# Shaping a minibinder for an MD-2-related protein

The target was an MD-2-related lipid-recognition domain-containing protein from Opisthorchiidae.

Target sequence: MLNLKNLLKFGSIFCALSTSRAVTFRDCGSVGATVSSVFIAPCNEDPCVLFRNTPASIRIEFRAVIDIDATRSTALGSFGNERMRVTLPTNGVCGRVNPSCLLRAGETYNYIFNAMVPGGVRRGPMLVRWELLKRNGQMFLCFDFVVMIQ

Starting binder: MKLKKLKLEKAEIIYDKENGILYFFLTAKAKSEKQADEYEEEAEEIFEAIAEALKDIKNLEIQLFLFIN

Co-folded model of the target and the binder:
Amino acid sequence: MLNLKNLLKFGSIFCALSTSRAVTFRDCGSVGATVSSVFIAPCNEDPCVLFRNTPASIRIEFRAVIDIDATRSTALGSFGNERMRVTLPTNGVCGRVNPSCLLRAGETYNYIFNAMVPGGVRRGPMLVRWELLKRNGQMFLCFDFVVMIQ
Amino acid sequence: MKLKKLKLEKAEIIYDKENGILYFFLTAKAKSEKQADEYEEEAEEIFEAIAEALKDIKNLEIQLFLFIN
């Protein structure tokens, strides 16, 4: 006889709490690595609808083509001629790239960034450009995607 | 470091206790793409100064957002 209590516990965890989605993205000049997928949570459609003053996360799956000492990341949000920039800690990438920020050629890695969607950002479609950089400041990964801010 | 060219119209500091994140929301107005680039570079310097000043606080993450109108 199946234990419905245990089955619902496991099913509820996967169905109720996870609304992650792979989104359309465009490479914007990656050198030495290739983005495989961009995942955003919460996300129910592409482009994702994100609400101001609520948490969101992004997960980037990518493959290194060369050995890379990943150090920093930057992100820029654009609304036509308006601009927003997220400035991240210099060593923040190493704490956010799994399994390691000392990237080996041929290996796959995941970068995860969590933040509250700022209350000061305007509503509407925002083009996000996200870059990961080496210790020497050169960009190795660049990708664009659109989110709908509400 | 002193603010060189960045003139802030607004600065808000918000602490998210649940997640240990200290948010800095800075607003400025730039007259050109060049000025906007200079403001963004200075904002990175500000972020680094804040992160250094608060480096000894455990379980604290700093996030800085620059809005350029």
């Amino acid at each position: 006889m199946l234990n419905l209590k245990n089955l619902l516990k496991f099913g509820s965890i996967f169905c109720a709490l996870s609304t992650s989605r792979a989104v359309t993205f465009r490479d914007c000049g990656s050198v030495g690595a290739t983005v495989s997928s961009v995942f955003i949570a919460p996300c129910n459609e592409d482009p994702c609808v994100l609400f101001r003053n609520t948490p969101a996360s992004i997960r980037i799956e990518f493959r290194a083509v060369i050995d890379i000492d990943a150090t920093r990341s930057t992100a820029l949000g654009s609304f036509g001629n308006e601009r927003m920039r997220v400035t991240l800690p210099t060593n923040g990438v190493c704490g956010r790239v799994n399994p390691s920020c000392l990237l080996r050629a041929g290996e796959t890695y995941n970068y995860i960034f969590n933040a509250m969607v700022p209350g000061g950002v305007r509503r509407g479609p925002m083009l996000v450009r996200w870059e990961l950089l080496k210790r020497n400041g050169q960009m190795f990964l660049c990708f664009d995607f659109v989110v709908m801010i509400q | 470091m002193k603010l060189k060219k960045l003139k802030l119209e607004k600065a808000e500091i918000i602490y998210d206790k649940e997640n240990g994140i200290l948010y800095f929301f800075l607003t400025a107005k730039a007259k050109s793409e060049k000025q906007a680039d200079e403001y963004e570079e200075e904002a990175e310097e500000i972020f680094e100064a804040i992160a250094e000043a608060l480096k000894d606080i455990k379980n604290l993450e700093i996030q800085l957002f620059l809005f350029i109108n």

All structures and binding outcomes here are computational predictions, and none has been measured.

## Step 1: Tyr23→His/Gln63→Asp/Phe65→Ile

Tyr23, on the binder's second strand, rested against target Met116 and hydrogen-bonded to its backbone. On the third strand, Gln63 touched target Phe113 and bonded to the Asn114 backbone, while Phe65 met target Pro118.

The calculation disfavored the variant, which had no reliably predicted binding mode. Shrinking two aromatic side chains and adding a charge could all have hurt, but their effects could not be separated.

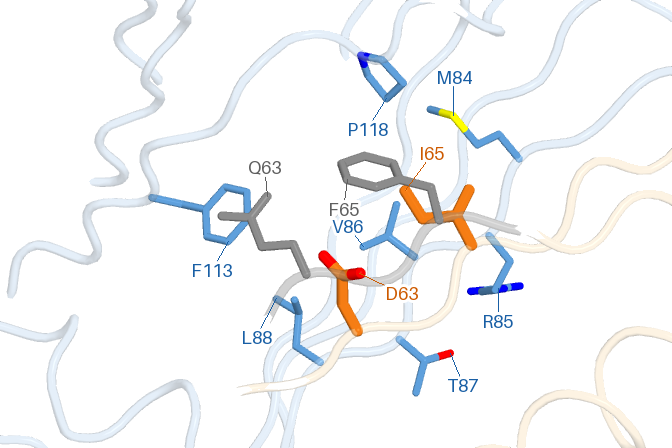
Phe65→Ile and Gln63→Asp near target Val86, Leu88, Phe113 and Pro118, with old side chains in gray, new ones in orange and target residues in blue. Here and below, any dashes link polar atoms that lie close in one sampled model; the text follows the consensus of the predictions, so the two can differ.

## Step 2: Gln63→Arg

This time only binder Gln63 changed, the residue that reached target Phe113 and the Asn114 backbone.

Computed binding went down, and the binder's placement became uncertain. Arginine can donate hydrogen bonds, but it is longer than glutamine and positively charged, so it probably could not reproduce the amide's fit.

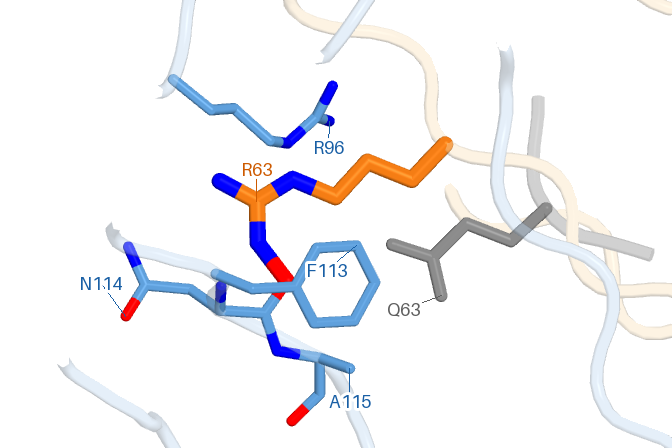
Gln63→Arg with target Arg96, Phe113, Asn114 and Ala115.

## Step 3: Tyr23→Asp/Leu64→Phe/Ile68→Lys

Binder Tyr23 held target Met116. On the third strand, Leu64 only grazed target Thr87, and Ile68 brushed target Arg83.

The combination underperformed in silico and yielded no dependable complex. Losing the tyrosine ring or bringing lysine near an arginine might have been responsible, though neither was tested alone.

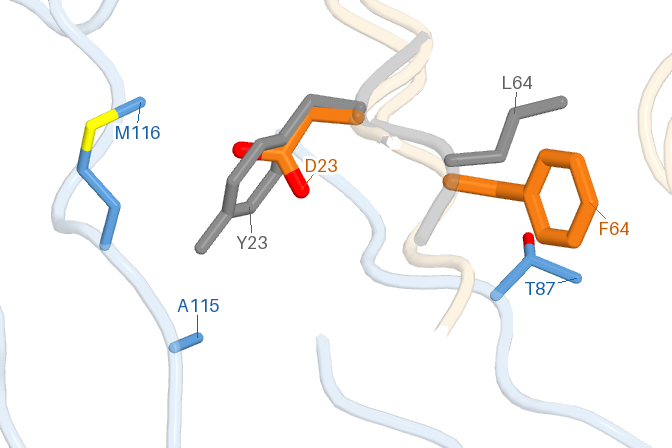
Leu64→Phe and Tyr23→Asp, overlaid on the earlier design's pose, with target Thr87, Ala115 and Met116.

## Step 4: Gln63→Gly

Glycine replaced binder Gln63, the partner of target Phe113 and Asn114.

The modelled interaction got weaker, with no trustworthy docking arrangement. Glycine has no side chain to make either contact and tends to loosen β-strands. Together with step 2, this suggested that glutamine itself contributed something useful.

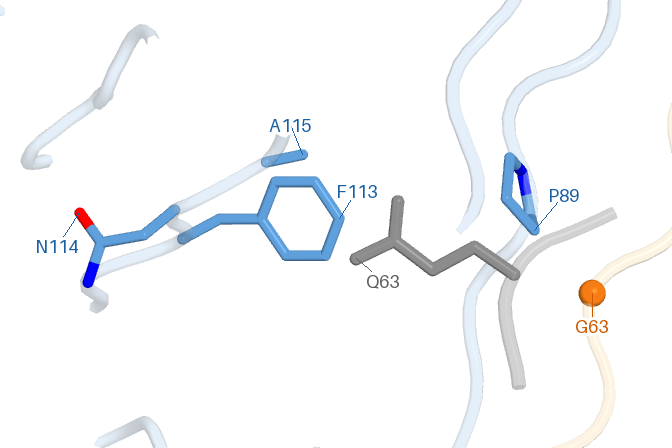
Gln63→Gly beside target Pro89, Phe113, Asn114 and Ala115.

## Step 5: Tyr23→Phe/Ile62→Leu/Gln63→His

Binder Tyr23 and Gln63 hydrogen-bonded to the target backbone at Met116 and Asn114, respectively. Ile62, on the third strand, had no consistent target partner.

Computed binding fell, and the complex could not be modelled with confidence. Phenylalanine lacks tyrosine's hydroxyl and histidine positions its polar atoms differently from glutamine, so either bond may have suffered.

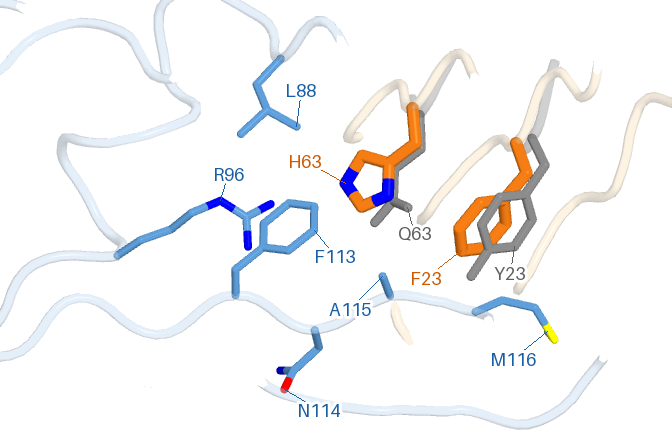
Gln63→His and Tyr23→Phe with target Phe113, Asn114, Ala115 and Met116.

## Step 6: Glu40→Lys

Glu40, on the binder's helix, formed a salt bridge with target Arg85.

The charge reversal was disfavored by the calculation, leaving the starting sequence as the best design so far. No convincing pose emerged, probably because attraction to an arginine-rich part of the target had become repulsion.

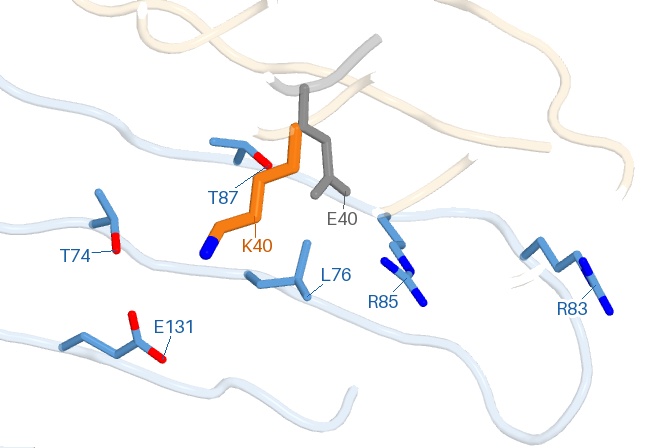
Glu40→Lys near target Leu76, Arg83, Arg85 and Thr87.

## Step 7: Phe67→Tyr

Phe67, late in the binder's third strand, lay against Pro118 and Gly120 in a target loop.

The modelled interaction became much stronger, making this the best design so far. Tyr67 contacted target Val86, Gly120 and Val121 and hydrogen-bonded to the Arg122 backbone. Binder Glu44 also gained a bond to the target's Thr90 backbone. The added hydroxyl likely anchored the ring to the loop while preserving its hydrophobic packing.

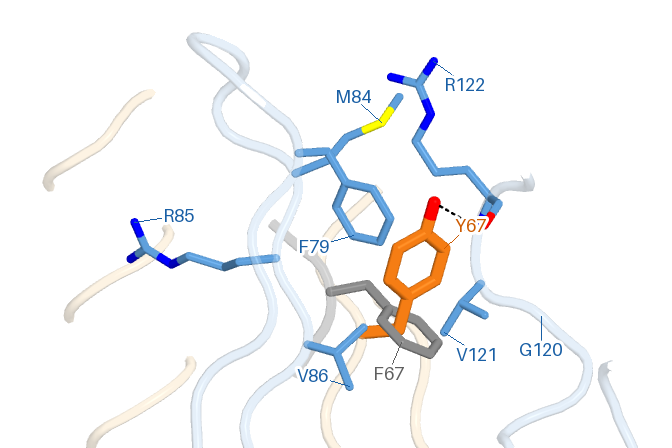
Phe67→Tyr among target Val86, Gly120, Val121 and Arg122.

## Step 8: Gln63→Asp

In the Tyr67 design, binder Gln63 sat against target Phe113 and Ala115 and still bonded to the Asn114 backbone.

Computed binding dropped sharply, and the prediction no longer settled on a reliable pose. Aspartate is shorter, charged and unable to donate a side-chain hydrogen bond. As with arginine and glycine, the likely problem was losing glutamine's particular reach and chemistry.

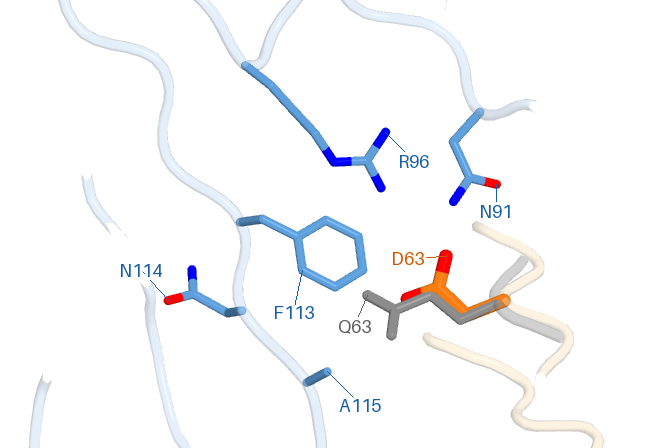
Gln63→Asp with target Arg96, Phe113, Asn114 and Ala115.

## Step 9: Phe25→Leu

Phe25, on the binder's second strand, spanned target Met116 and Pro118.

Leucine underperformed by a wide margin in silico. It kept the Pro118 contact but lost Met116, and a salt bridge between binder Glu33 and target Arg85 disappeared. Being hydrophobic was apparently not enough, as covering both partners seemed to take a broad ring.

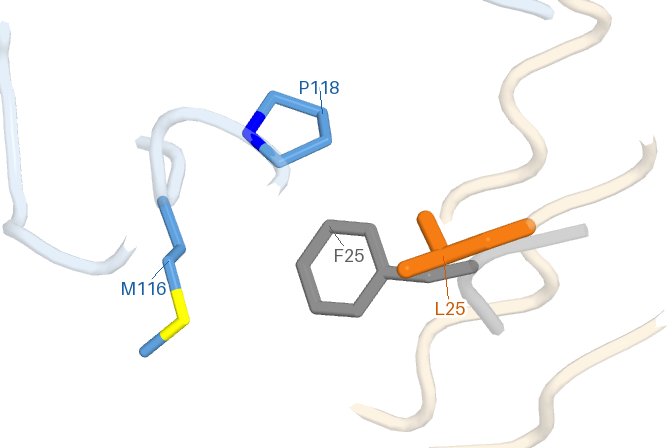
Phe25→Leu next to target Met116 and Pro118.

## Step 10: Tyr67→Trp

Binder Tyr67 touched target Val86, Gly120 and Val121 and bonded to the Arg122 backbone.

The calculation strongly disfavored tryptophan. The larger ring reached target Phe79, Glu82, Arg83, Met84, Val121 and Arg122, but the backbone hydrogen bond was gone. Binder Glu44 lost its bonds to target Thr90, and binder Glu33 switched from target Arg85 to Arg83. Since phenylalanine also trailed tyrosine, a well-placed hydroxyl seemed to matter more than ring size.

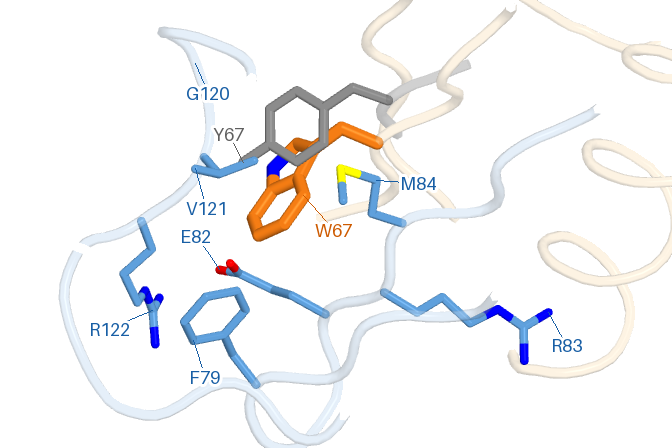
Tyr67→Trp with target Phe79, Glu82, Arg83, Met84, Val121 and Arg122.

## Step 11: Ile14→Val/Phe47→Tyr/Asn69→Arg

Ile14, on the binder's first strand, skimmed target Met116. Phe47, on the helix, rested on target Pro89 and Asn91, while the terminal Asn69 lightly touched target Met84.

Computed binding went up, and all three substitutions were carried forward. The binder repositioned, with Tyr47 along target Thr87, Leu88 and Pro89, Arg69 against target Glu82, and Val14 making no lasting contact. Binder Glu33 and Asp37 traded target Arg85 for Arg83, which binder Glu40 now engaged too. The new packing and charge pairing may both have helped, but no single substitution could be credited.

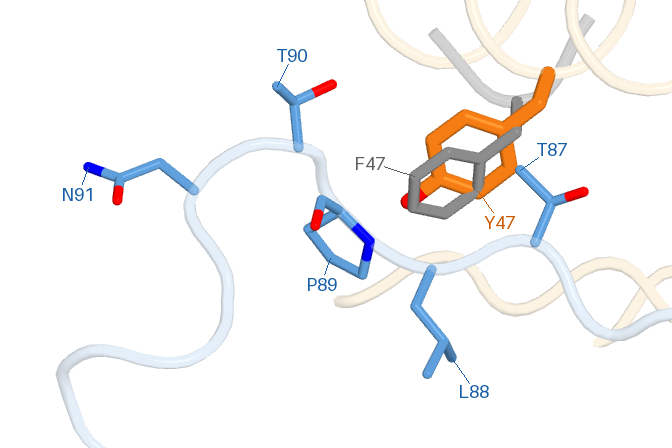
Phe47→Tyr beside target Thr87, Leu88, Pro89, Thr90 and Asn91.

## Step 12: Glu40→Pro

Binder Glu40 now formed salt bridges with both Arg83 and Arg85 of the target.

With proline, the modelled interaction weakened. Pro40 still touched Arg85 but could form neither bridge. Binder Glu33 also lost target Arg83, and binder Gln63 lost its bond to target Asn114, despite some added packing along the third strand. Like lysine, proline removed a seemingly useful negative charge, and it may also have distorted the helix.

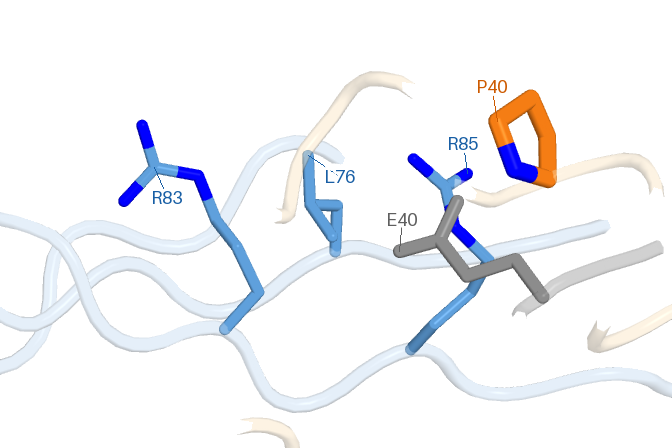
Glu40→Pro near target Leu76, Arg83 and Arg85.

## Step 13: Tyr47→Arg

The binder's Tyr47 covered target Thr87, Leu88 and Pro89.

Arginine underperformed the best design so far in silico. It contacted target Thr90 instead and bonded to that residue's backbone. As the binder moved, its Glu33, Asp37 and Glu40 all lost target Arg83, and Glu33 ended up near the similarly charged target Glu82. An aromatic ring on Pro89 probably helped keep the helix aligned with its charge partners.

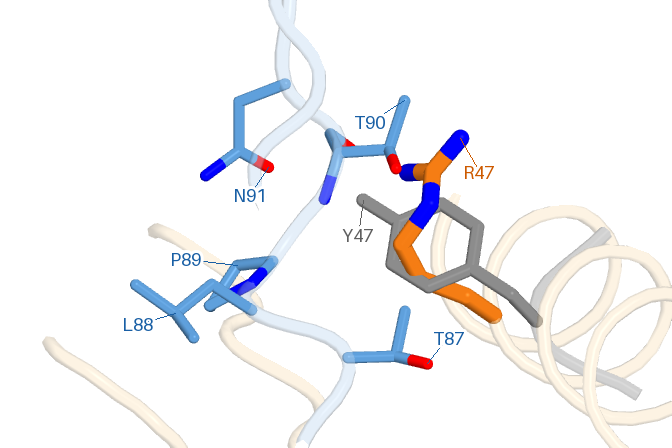
Tyr47→Arg with target Thr87, Leu88, Pro89 and Thr90.

## Step 14: Ile62→Met

Ile62, on the binder's third strand, made only glancing contact with target Thr87, Leu88 and Pro89.

The calculation favored methionine, and the variant became the best design so far. Met62 had the same marginal contacts, so they did not explain the gain.

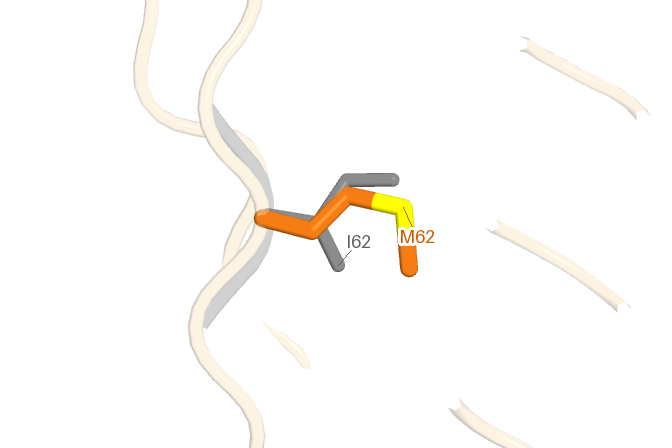
Ile62→Met, with no target residue near enough to be drawn.

## Step 15: Leu66→Val

Binder Leu66 joined target Arg85 through a hydrogen bond between their backbones, part of the pairing of the two proteins' strands.

Computed binding fell steeply. Val66 preserved that bond, and binder Leu64 and Ile68 gained packing against target Thr87 and Arg83, but binder Glu44 lost its salt bridge to target Arg72. Leucine's shape may have supported the binder's helix, though the contacts hardly accounted for so large a drop.

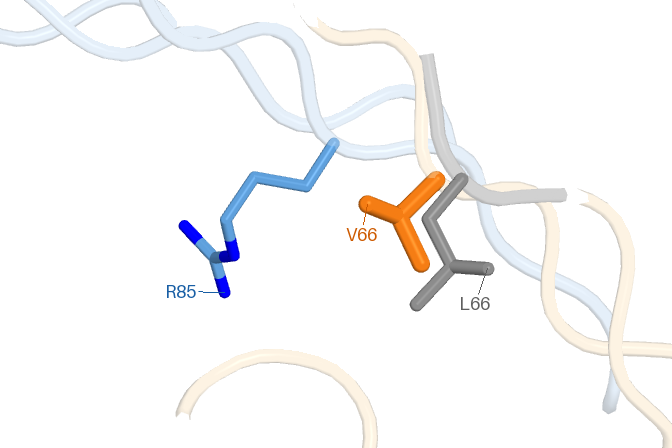
Leu66→Val alongside target Arg85.

## Step 16: Tyr47→Arg/Glu61→Leu/Gln63→Val

Binder Tyr47 lay across target Thr87, Leu88 and Pro89. On the third strand, Glu61 touched target Pro89 and paired with Arg96, while Gln63 met target Leu88, Phe113 and the Asn114 backbone.

The modelled interaction was far weaker, and the binder sat differently. Arg47 touched target Thr87 but approached the positive Arg72. Leu61 retained Pro89 without the salt bridge, and Val63 merely brushed target Val86. Each change gave up a plausible anchor, so the cost may have been shared.

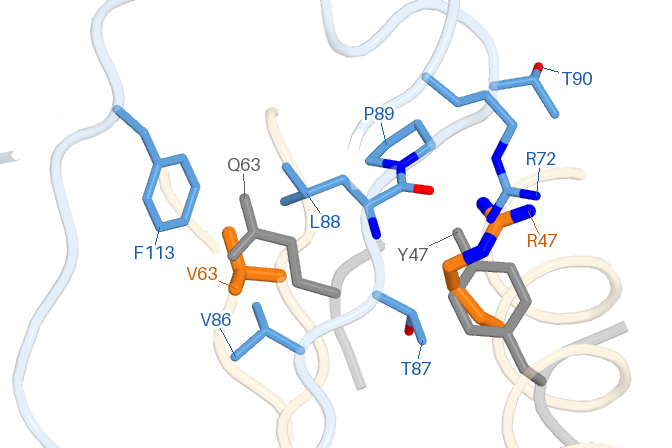
Gln63→Val and Tyr47→Arg with target Arg72, Val86, Thr87, Pro89 and Phe113.

## Step 17: Ile68→Arg

Near the end of the binder's third strand, the Ile68 backbone hydrogen-bonded to that of target Arg83.

The substitution was disfavored by the calculation. Arg68 kept this bond and added one to the target's Asn81 backbone, but it also lay against Arg83. Repulsion between the positive side chains probably outweighed the gain, a concern that applied to the lysine in step 3 as well.

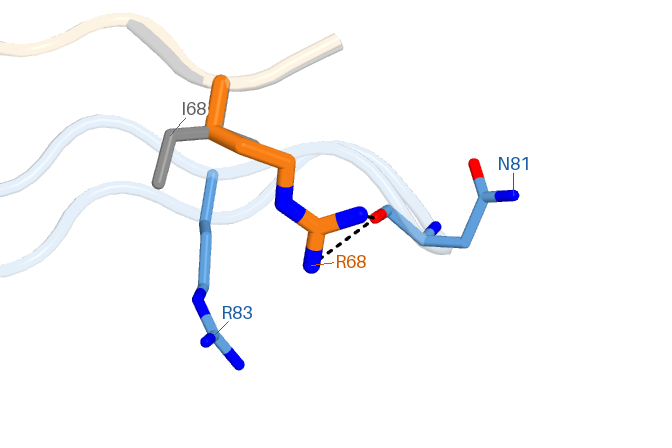
Ile68→Arg beside target Asn81 and Arg83.

## Step 18: Gln63→Asp/Leu64→Phe/Leu66→Phe

Binder Gln63 engaged target Leu88, Phe113 and Asn114, while binder Leu64 and Leu66 paired with the backbone of target Thr87 and Arg85.

The variant underperformed badly in silico, with no credible bound arrangement. Aspartate alone had been very costly in step 8 and might have sufficed here, leaving the effect of the phenylalanines unresolved.

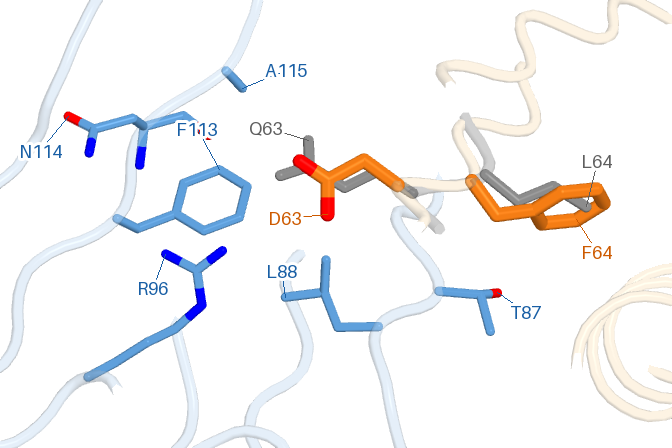
Gln63→Asp and Leu64→Phe, overlaid on the earlier design's pose, with target Thr87, Leu88, Phe113 and Asn114.

## What this target wants from a binder

The best design overall came from step 14 and carried Ile14→Val/Phe47→Tyr/Ile62→Met/Phe67→Tyr/Asn69→Arg. Its interface was confidently modelled, and its computed binding was far stronger than that of the start.

Final binder: MKLKKLKLEKAEIVYDKENGILYFFLTAKAKSEKQADEYEEEAEEIYEAIAEALKDIKNLEMQLFLYIR

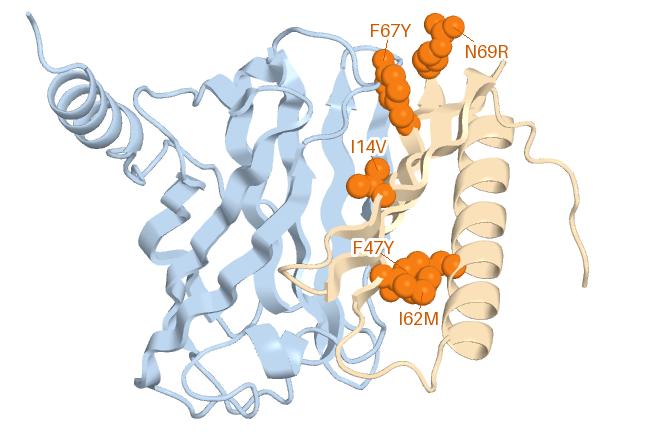
The final complex, with the target in pale blue, the binder in pale orange and side chains that differ from the start as orange spheres.

The predictions favored a binder strand that paired its backbone at Leu64, Leu66 and Ile68 with target Thr87, Arg85 and Arg83. On that strand, they preferred Tyr67, bonded to the target's Arg122 backbone and finally to Glu82 as well, and Gln63, reaching the target's Asn114 backbone. Met62 was favored for reasons that remained unclear.

Aromatic side chains suited the nonpolar patches, with binder Phe25 over target Met116 and Pro118, and binder Tyr47 over target Pro89. Binder Tyr23 and Phe65 added contacts at target Met116 and Pro118, though neither was changed alone. Acidic residues answered the target's arginines: binder Asp37 and Glu40 met Arg83, Glu40 also met Arg85, Glu44 met Arg72, and Glu61 met Arg96. Of these acids, only Glu40 was tested in isolation.

The calculations argued against positive charge at binder positions 40, 47 and 68, proline at 40, smaller side chains at 25 and 66, tryptophan at 67, and every replacement tried for Gln63.